# A minibinder against glycerol-3-phosphate dehydrogenase

The target was glycerol-3-phosphate dehydrogenase (NAD(+)) from Bilateria.

Target sequence: MAAPNKVCIIGSGNWGSAIAKIVGANATQNPKFDDTVKMWVFEEMVNGRKLTEVINTDHENVKYLPGHMLPANVLAVPDLVEASSDADILVFVIPHQFVGKVCDTIKGKIKSDALGISLIKGVDEGPDGLRLISDVIQEKLGITMSVLMGANIANEVADEKFCETTIG

Starting binder: MDKVVLVDEDGNKYELPMDGPTIEIKDGILYVRYYDEDEEEEKEEKFKTEMFMKILERAIEIRDRR

In silico complex, binder last:
Amino acid sequence: MAAPNKVCIIGSGNWGSAIAKIVGANATQNPKFDDTVKMWVFEEMVNGRKLTEVINTDHENVKYLPGHMLPANVLAVPDLVEASSDADILVFVIPHQFVGKVCDTIKGKIKSDALGISLIKGVDEGPDGLRLISDVIQEKLGITMSVLMGANIANEVADEKFCETTIG
Amino acid sequence: MDKVVLVDEDGNKYELPMDGPTIEIKDGILYVRYYDEDEEEEKEEKFKTEMFMKILERAIEIRDRR
Repeated sequence: MAAPNKVCIIGSGNWGSAIAKIVGANATQNPKFDDTVKMWVFEEMVNGRKLTEVINTDHENVKYLPGHMLPANVLAVPDLVEASSDADILVFVIPHQFVGKVCDTIKGKIKSDALGISLIKGVDEGPDGLRLISDVIQEKLGITMSVLMGANIANEVADEKFCETTIG
Repeated sequence: MDKVVLVDEDGNKYELPMDGPTIEIKDGILYVRYYDEDEEEEKEEKFKTEMFMKILERAIEIRDRR
């Protein structure tokens, strides 16, 4: 029996927090997932408190998803390597301009068999023209990437089919 | 500006900004409310939350076959 999969959400905007709420609520009910869902939260002060402390104590991202309680098993982690190093699944929910720095920070410090999932369709300019953000992440980290909301993946999700090619 | 592309069970695609929308999750439905600048009106989109979990479970299953 394989160990439960650990999920890390890389990003804490309104989408990152929404995904963390969904995954957190479902992880405790599914033996395939570890109960703890880590969310990398860029540390900032909100009304004199660290945002990570607000989330971990009050279970609410008061800045980016106010009015929504996060499950208690969602753990805000300010250190990117600490958040991601033991993850089996990395969910990337960050603006594309930060992808390079995030990848440089965690390169060589995450599990080699981790699966990456990008929840955004995006392109960036590369030496040979436009590139998918998922391709950039795969090139930098060497992990299998899927694009949840990309054209190919989006069509298969709409048909409730899962394409094995989306894993890599 | 980055966008999120969501696809419902019927294949409809919704391009939403990464920031700005109001999000509510209730009874397994993700509600997304935003102002559509092209049509100059408020919009509400609804998505089943199980879609996200099905994708994660499938990815695990494929990896575990290896």

All structures and outcomes were computed rather than measured, with each effect judged by comparing predicted interfaces.

## Step 1

The Leu6Ile + Leu56Val variant was a weaker predicted binder than the baseline, the best design so far and here the starting one. Binder Leu6 had rested against target Met149, and helical Leu56 against target Val23 and Phe33. Valine is shorter and less suited to a helix, a possible cost, but the variant could not be placed reliably.

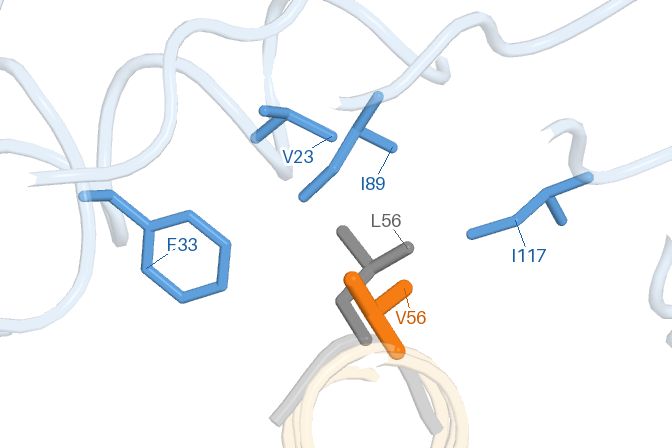
Leu56Val near target Val23, Phe33 and Ile89, with the old side chain gray, the new one orange and target residues blue. Only one of the repeated predictions is pictured each time, with dashes for its possible hydrogen bonds; a bond that most other predictions lack is treated as absent in the text.

## Step 2

With Val5Ala + Ile25Ala + Phe52Leu + Ile55Ala, the binder ended up binding worse in the prediction. Binder Ile25 and Phe52 had shared target Ile22, while Phe52 and Ile55 had shared target Leu148. Every edit removed nonpolar bulk, which may have left these patches poorly covered, although the new arrangement was uncertain.

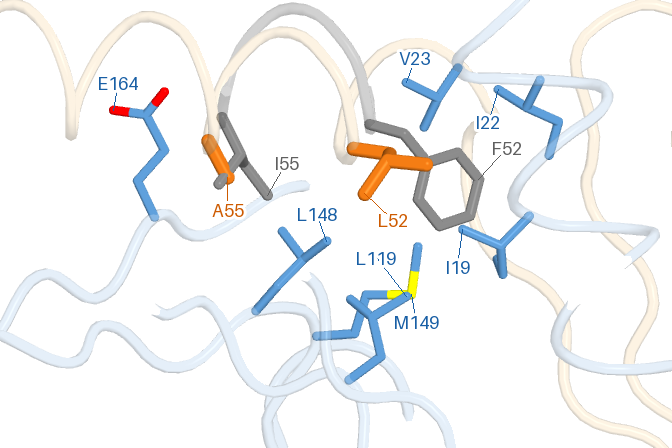
Phe52Leu + Ile55Ala near target Ile19, Ile22 and Leu148.

## Step 3

Once Asp8Trp + Met18Thr + Glu24Thr + Thr49Val was made, the binder was expected to grip more loosely than the baseline. Its loop residue Met18 had reached target Val93 and Ile94, nonpolar partners less suited to a short, polar threonine. Without a dependable placement, no single edit could be blamed.

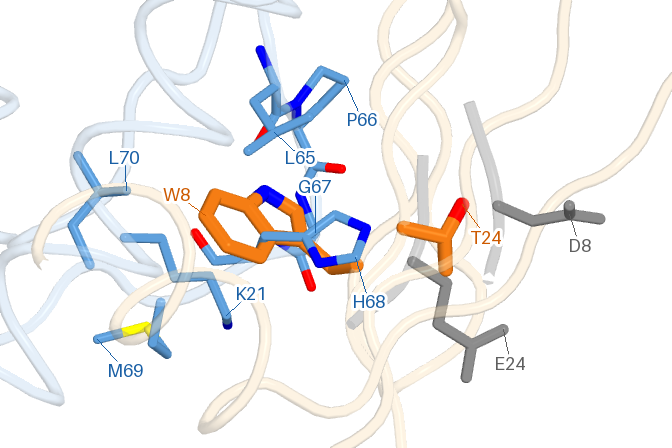
Asp8Trp + Glu24Thr laid onto the baseline pose, with target Lys21, Leu65 and His68.

## Step 4

Lys3Arg + Val32Glu + Arg63His + Arg65Gln gave essentially no change in predicted binding, and the baseline was kept. Binder Val32 had touched target Trp15, and binder Arg63 had hydrogen-bonded to target Asn5. A charge in place of a nonpolar contact is often costly, and the uncertain model left this tolerance unexplained.

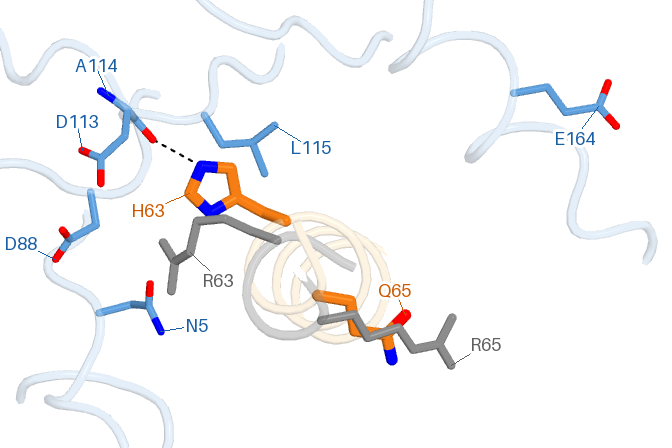
Arg63His + Arg65Gln with target Asn5, Asp88 and Leu115.

## Step 5

Given Asp2Ser + Leu6Phe + Ile25Lys + Phe52Leu, computed binding dropped. Binder Asp2 had hydrogen-bonded to the backbone and side chain of target His96, and binder Ile25 had lain against target Ala18, Lys21 and Ile22. Serine may have weakened those bonds, and lysine may have brought like charges together, but the new contacts were unresolved.

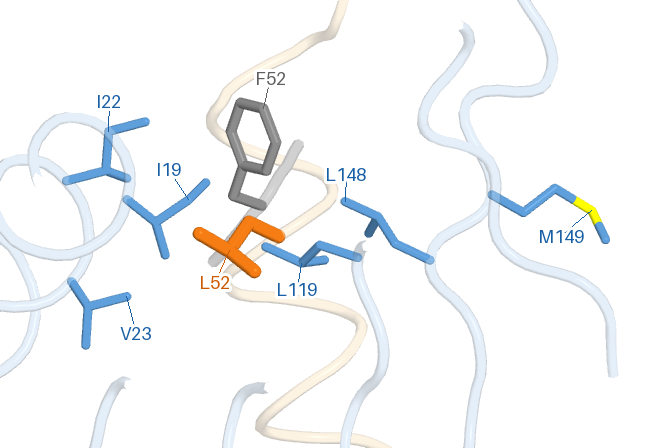
Phe52Leu among target Ile19, Ile22 and Leu148.

## Step 6

The Glu9Arg + Asp19Ser + Ile23Phe + Glu57Ala variant was modelled as a weaker binder than the baseline. Binder Ile23 had nestled among target Asn14, Trp15, Ala18 and Leu65, where a rigid ring might not fit. Alanine also could not reproduce the hydrogen bond from binder Glu57 to target Asn30. No trustworthy structure distinguished these possibilities.

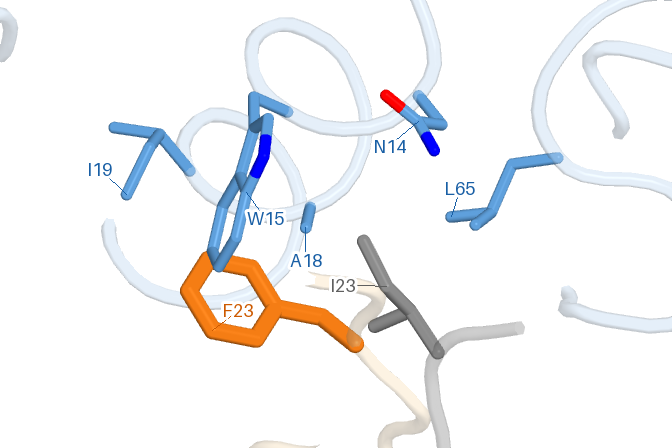
Ile23Phe superimposed on the baseline pose, among target Asn14, Trp15, Ala18 and Leu65.

## Step 7

As for Lys3Phe + Ile25Gln, predicted binding ended up worse. Binder Lys3 had only grazed target Ile120, whereas Ile25, in the binder's third strand, had leaned on a target helix. A polar amide probably suited target Ala18 and Ile22 less well, though the variant's position was unclear.

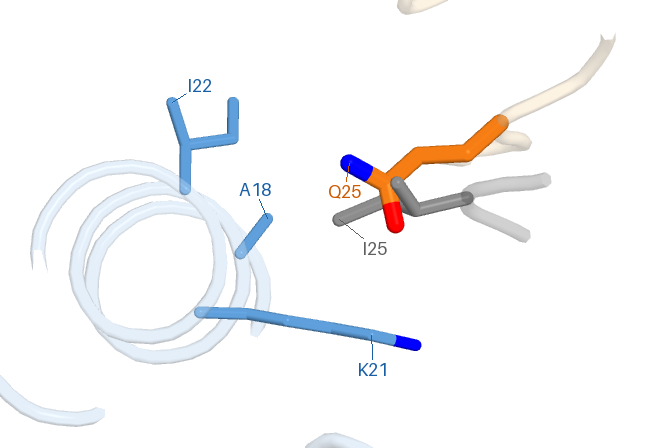
Ile25Gln beside target Ala18, Lys21 and Ile22.

## Step 8

After Lys3Asp + Ile25Arg, the modelled grip was looser than the baseline's, and no clear binding arrangement emerged. Arginine introduced a positive charge at a site next to target Lys21. Alanine, lysine, glutamine and arginine at binder position 25 had now all accompanied losses, suggesting a need for nonpolar bulk, although none was tested alone.

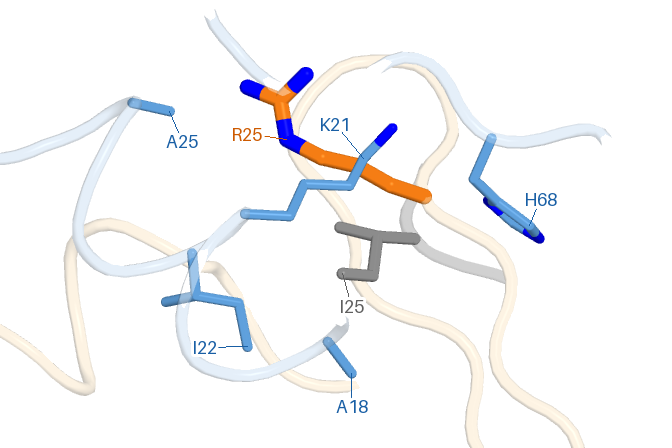
Ile25Arg laid onto the baseline pose, near target Ala18, Lys21 and Ile22.

## Step 9

Leu6Ala + Phe52Gly made a worse predicted binder. Glycine removed the ring that had spanned target Ile19, Ile22 and Leu148, and it tends to destabilize helices. Alanine shortened the side chain that had met target Met149. Lost nonpolar contact was a plausible cause, but the complex was too uncertain to show it.

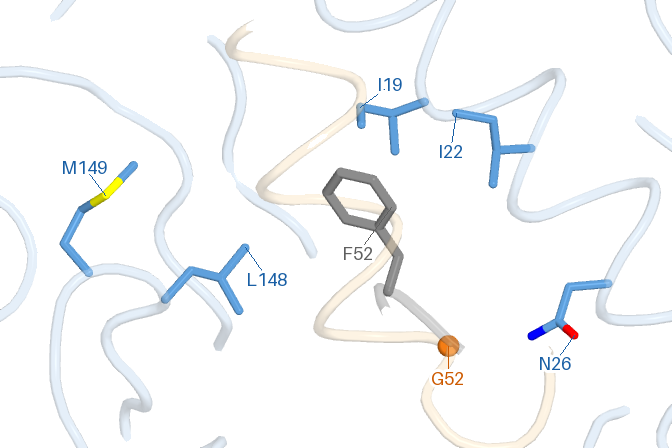
Phe52Gly opposite target Ile19, Ile22 and Leu148.

## Step 10

With Glu9Ser + Met53Leu + Arg58Lys + Ile62Met, predicted binding fell. Of these binder residues, only helical Met53 had made substantial contact, with target Val23, Asn26 and Phe33. Branched leucine may have fitted there less readily than flexible methionine, though its placement remained unknown.

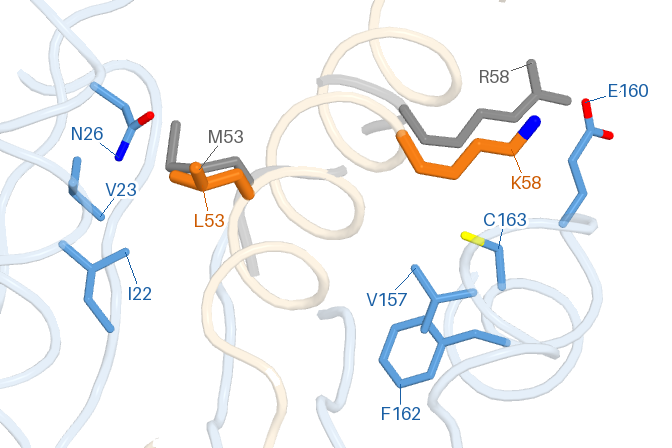
Met53Leu + Arg58Lys with target Val23, Asn26 and Glu160.

## Step 11

The Lys13Arg + Asp19His + Thr49Asp + Phe52Tyr variant was computed to bind more weakly than the baseline. Binder Thr49 and Phe52 had both touched target Ile22. A carboxylate and a phenolic hydroxyl could be costly to bury on that nonpolar surface, an inference resting on the old contacts because the new ones were undetermined.

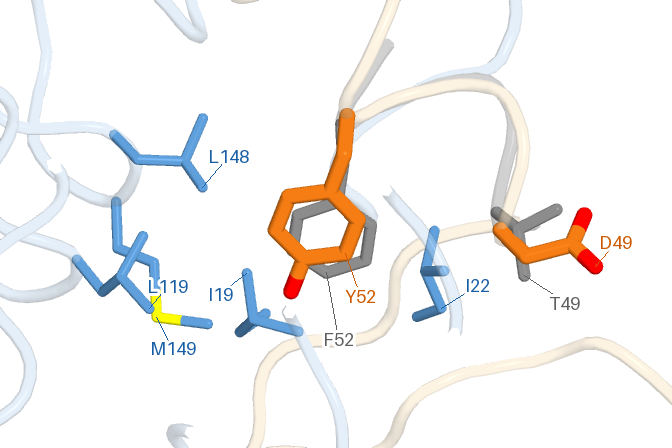
Phe52Tyr + Thr49Asp near target Ile19, Ile22 and Leu148.

## Step 12

With Pro17Lys + Arg63Met, the design came out worse in predicted binding, leaving the starting sequence as the baseline. The backbone of binder Pro17 had hydrogen-bonded to target Trp15, and lysine may have loosened that segment. Methionine lacked the polar group that had linked binder Arg63 to target Asn5. The variant's geometry remained doubtful.

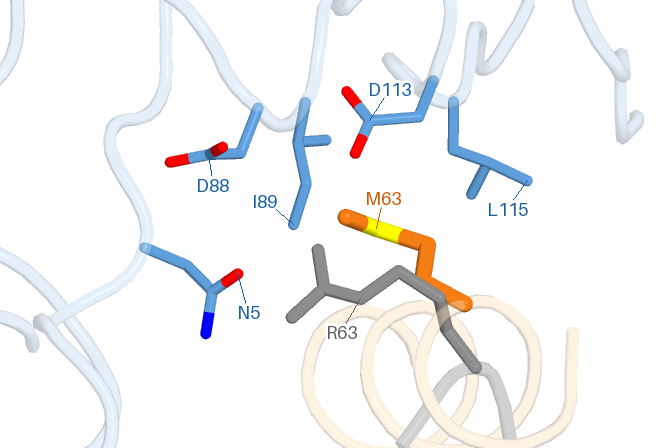
Arg63Met near target Asn5, Asp88 and Leu115.

## Step 13

Once Pro21Asn + Ile60Leu was made, the binder was predicted to grip far more tightly, and it became the baseline. In a binder loop, Asn21 hydrogen-bonded to target Asn14 through its side chain, where proline had used its backbone. Binder Leu60 kept isoleucine's partners, target Asn5, Phe33 and Ile89.

The binder also shifted. Its Lys3 and Val5 formed backbone-to-backbone hydrogen bonds with target Lys121 and Leu119, respectively, and its Glu15 met target Lys121. Binder Leu30 left target Trp15, and binder Ile55 left target Val157. The new sheet-like pairing plausibly drove the gain, but neither edit could be credited alone.

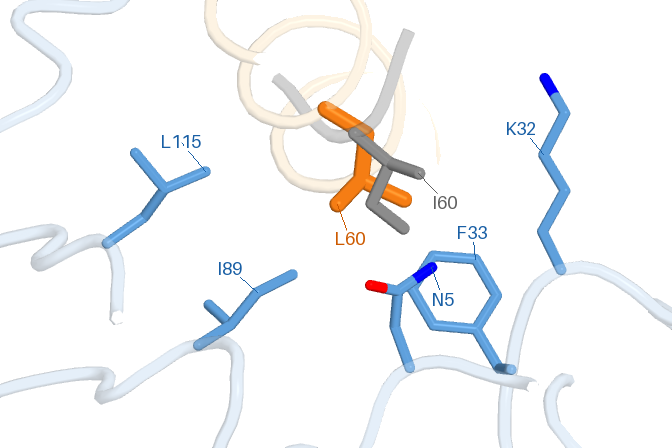
Ile60Leu among target Asn5, Phe33 and Ile89.

## Step 14

Given Val4Ser + Glu15Phe + Ile55Leu + Arg66Leu, modelled binding dropped far below the new baseline. Binder position 4 traded its contact with target Trp15 for a hydrogen bond to the backbone of target Leu119. Phenylalanine abolished the salt bridge from binder Glu15 to target Lys121, and the shifted binder's Asp2 lost target Pro95 and His96. These losses apparently outweighed new contacts, including binder Leu55 with target Leu148 and Met149, and binder Leu66 with target Thr144.

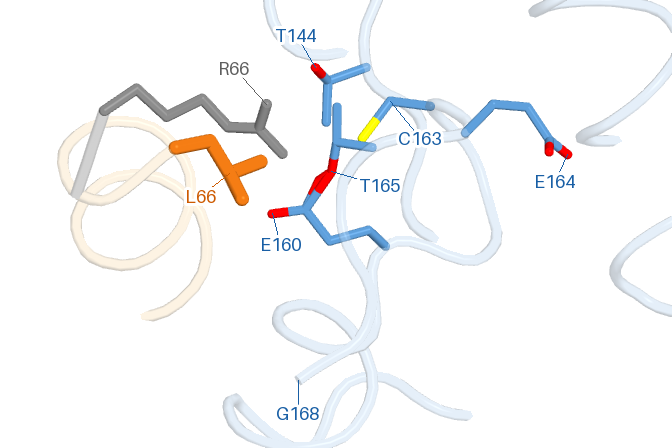
Arg66Leu near target Thr144, Cys163 and Glu164.

## Step 15

The Asp2Glu + Val4Ile + Ile55Tyr + Glu57Gln variant was a stronger predicted binder and was carried forward as the baseline. Binder Glu2 preserved the hydrogen bonds to target His96, while the larger Ile4 reached target Leu119 as well as Trp15. Binder position 55 moved from target Ile117 to Leu148, and Gln57 kept target Phe33 but lost the bond to Asn30. A shift also returned binder Leu30 to target Trp15. Fuller nonpolar coverage there may have helped, although the edits were not separated.

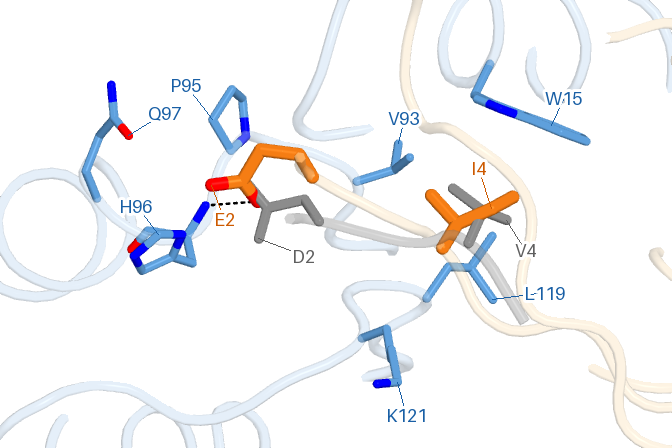
Asp2Glu + Val4Ile with target Trp15, Pro95, His96 and Leu119.

## Step 16

As for Ile25Phe + Ala59Val, the binder ended up with worse computed binding. Its Phe25 met the same target residues as isoleucine had, while its Val59 kept target Leu115 but lost Ile117. Binder Phe52 gained target Val23, but binder Leu30 lost target Trp15. The larger side chains found no new partners, suggesting that these sites were already adequately filled.

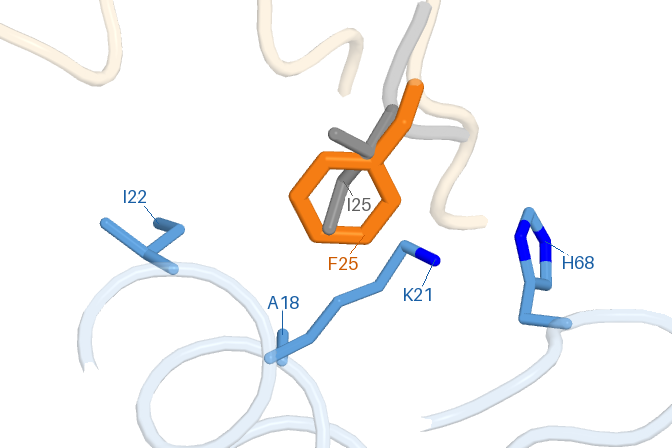
Ile25Phe against target Ala18, Lys21 and Ile22.

## Step 17

After Glu24Thr + Gln57Trp, the expected grip was looser than the baseline's. Binder Thr24 still touched target His68, and Trp57 reached target Lys32 in addition to Phe33. However, the binder moved, parting its Val7 from target Met149 and breaking the hydrogen bond between its Arg63 and target Asn5. Accommodating the bulky indole may have cost contacts elsewhere.

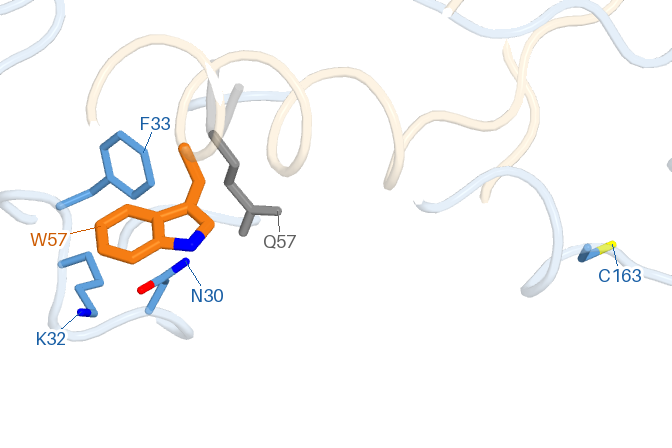
Gln57Trp beside target Asn30, Lys32 and Phe33.

## Step 18

Glu2Ile + Ile4Thr + Pro17Ala + Leu60Met gave a far worse predicted binder. Binder Ile2 lay against target Lys121 instead of bonding to His96, and Thr4 lost target Trp15 and only brushed Leu119. Binder Ala17 and Met60 kept their predecessors' contacts. The binder shifted and its backbone pairing with target Leu119 and Lys121 disappeared, making the edits at positions 2 and 4 the likelier causes.

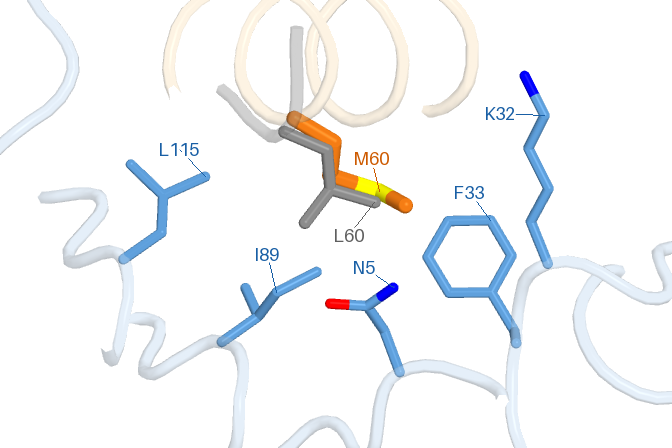
Leu60Met among target Asn5, Phe33 and Ile89.

## Step 19

With Val5Phe + Val32Glu, predicted binding fell steeply, and the baseline stood. Binder Val5 had paired with the backbone of target Leu119 and touched Lys121, so a large ring might have crowded that junction. Glutamate might also have been unfavorable beside target Trp15, although Val32Glu had been part of the neutral step 4. No reliable placement was available to settle the cause.

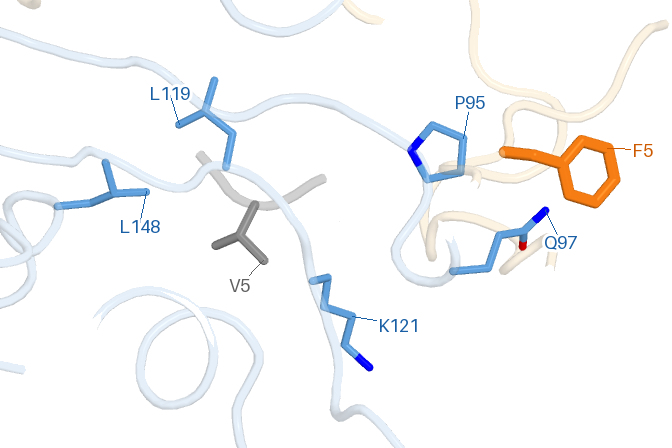
Val5Phe overlaid on the baseline pose, with target Pro95, Leu119 and Lys121.

## The final design

The best design came from step 15 and was predicted to bind far better than the start. It carried Asp2Glu + Val4Ile + Pro21Asn + Ile55Tyr + Glu57Gln + Ile60Leu.

Final binder: MEKIVLVDEDGNKYELPMDGNTIEIKDGILYVRYYDEDEEEEKEEKFKTEMFMKYLQRALEIRDRR

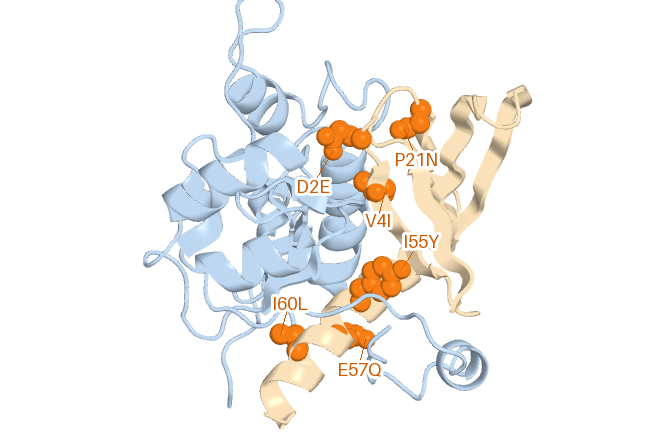
The whole final complex, with the target pale blue, the binder pale orange and side chains that differ from the start as orange spheres.

## What the target wanted from a binder

The predictions favored a first strand paired, through binder Lys3 and Val5, with the backbone of target Lys121 and Leu119. Polar anchors accompanied it: an acidic residue at binder position 2 for target His96, Glu15 for target Lys121, Asn21 for target Asn14, and Arg63 for target Asn5 and Asp88.

They also favored aliphatic side chains at binder positions 4, 6, 16, 23, 30 and 32 around target Trp15, and isoleucine at 25 against target Ala18 and Ile22. Along the binder helix, Phe52 covered target Ile19 and Ile22, while Met53, Leu56 and Leu60 gathered around target Phe33. Binder Tyr55 met target Leu148, and the small Ala59 fitted against target Leu115 and Ile117.

The predictions generally disfavored trimming these nonpolar contacts or making them polar, removing the acidic anchors, and adding large rings at binder positions 5, 23, 25 or 57. Because every step combined edits, each preference for a single position remained an inference.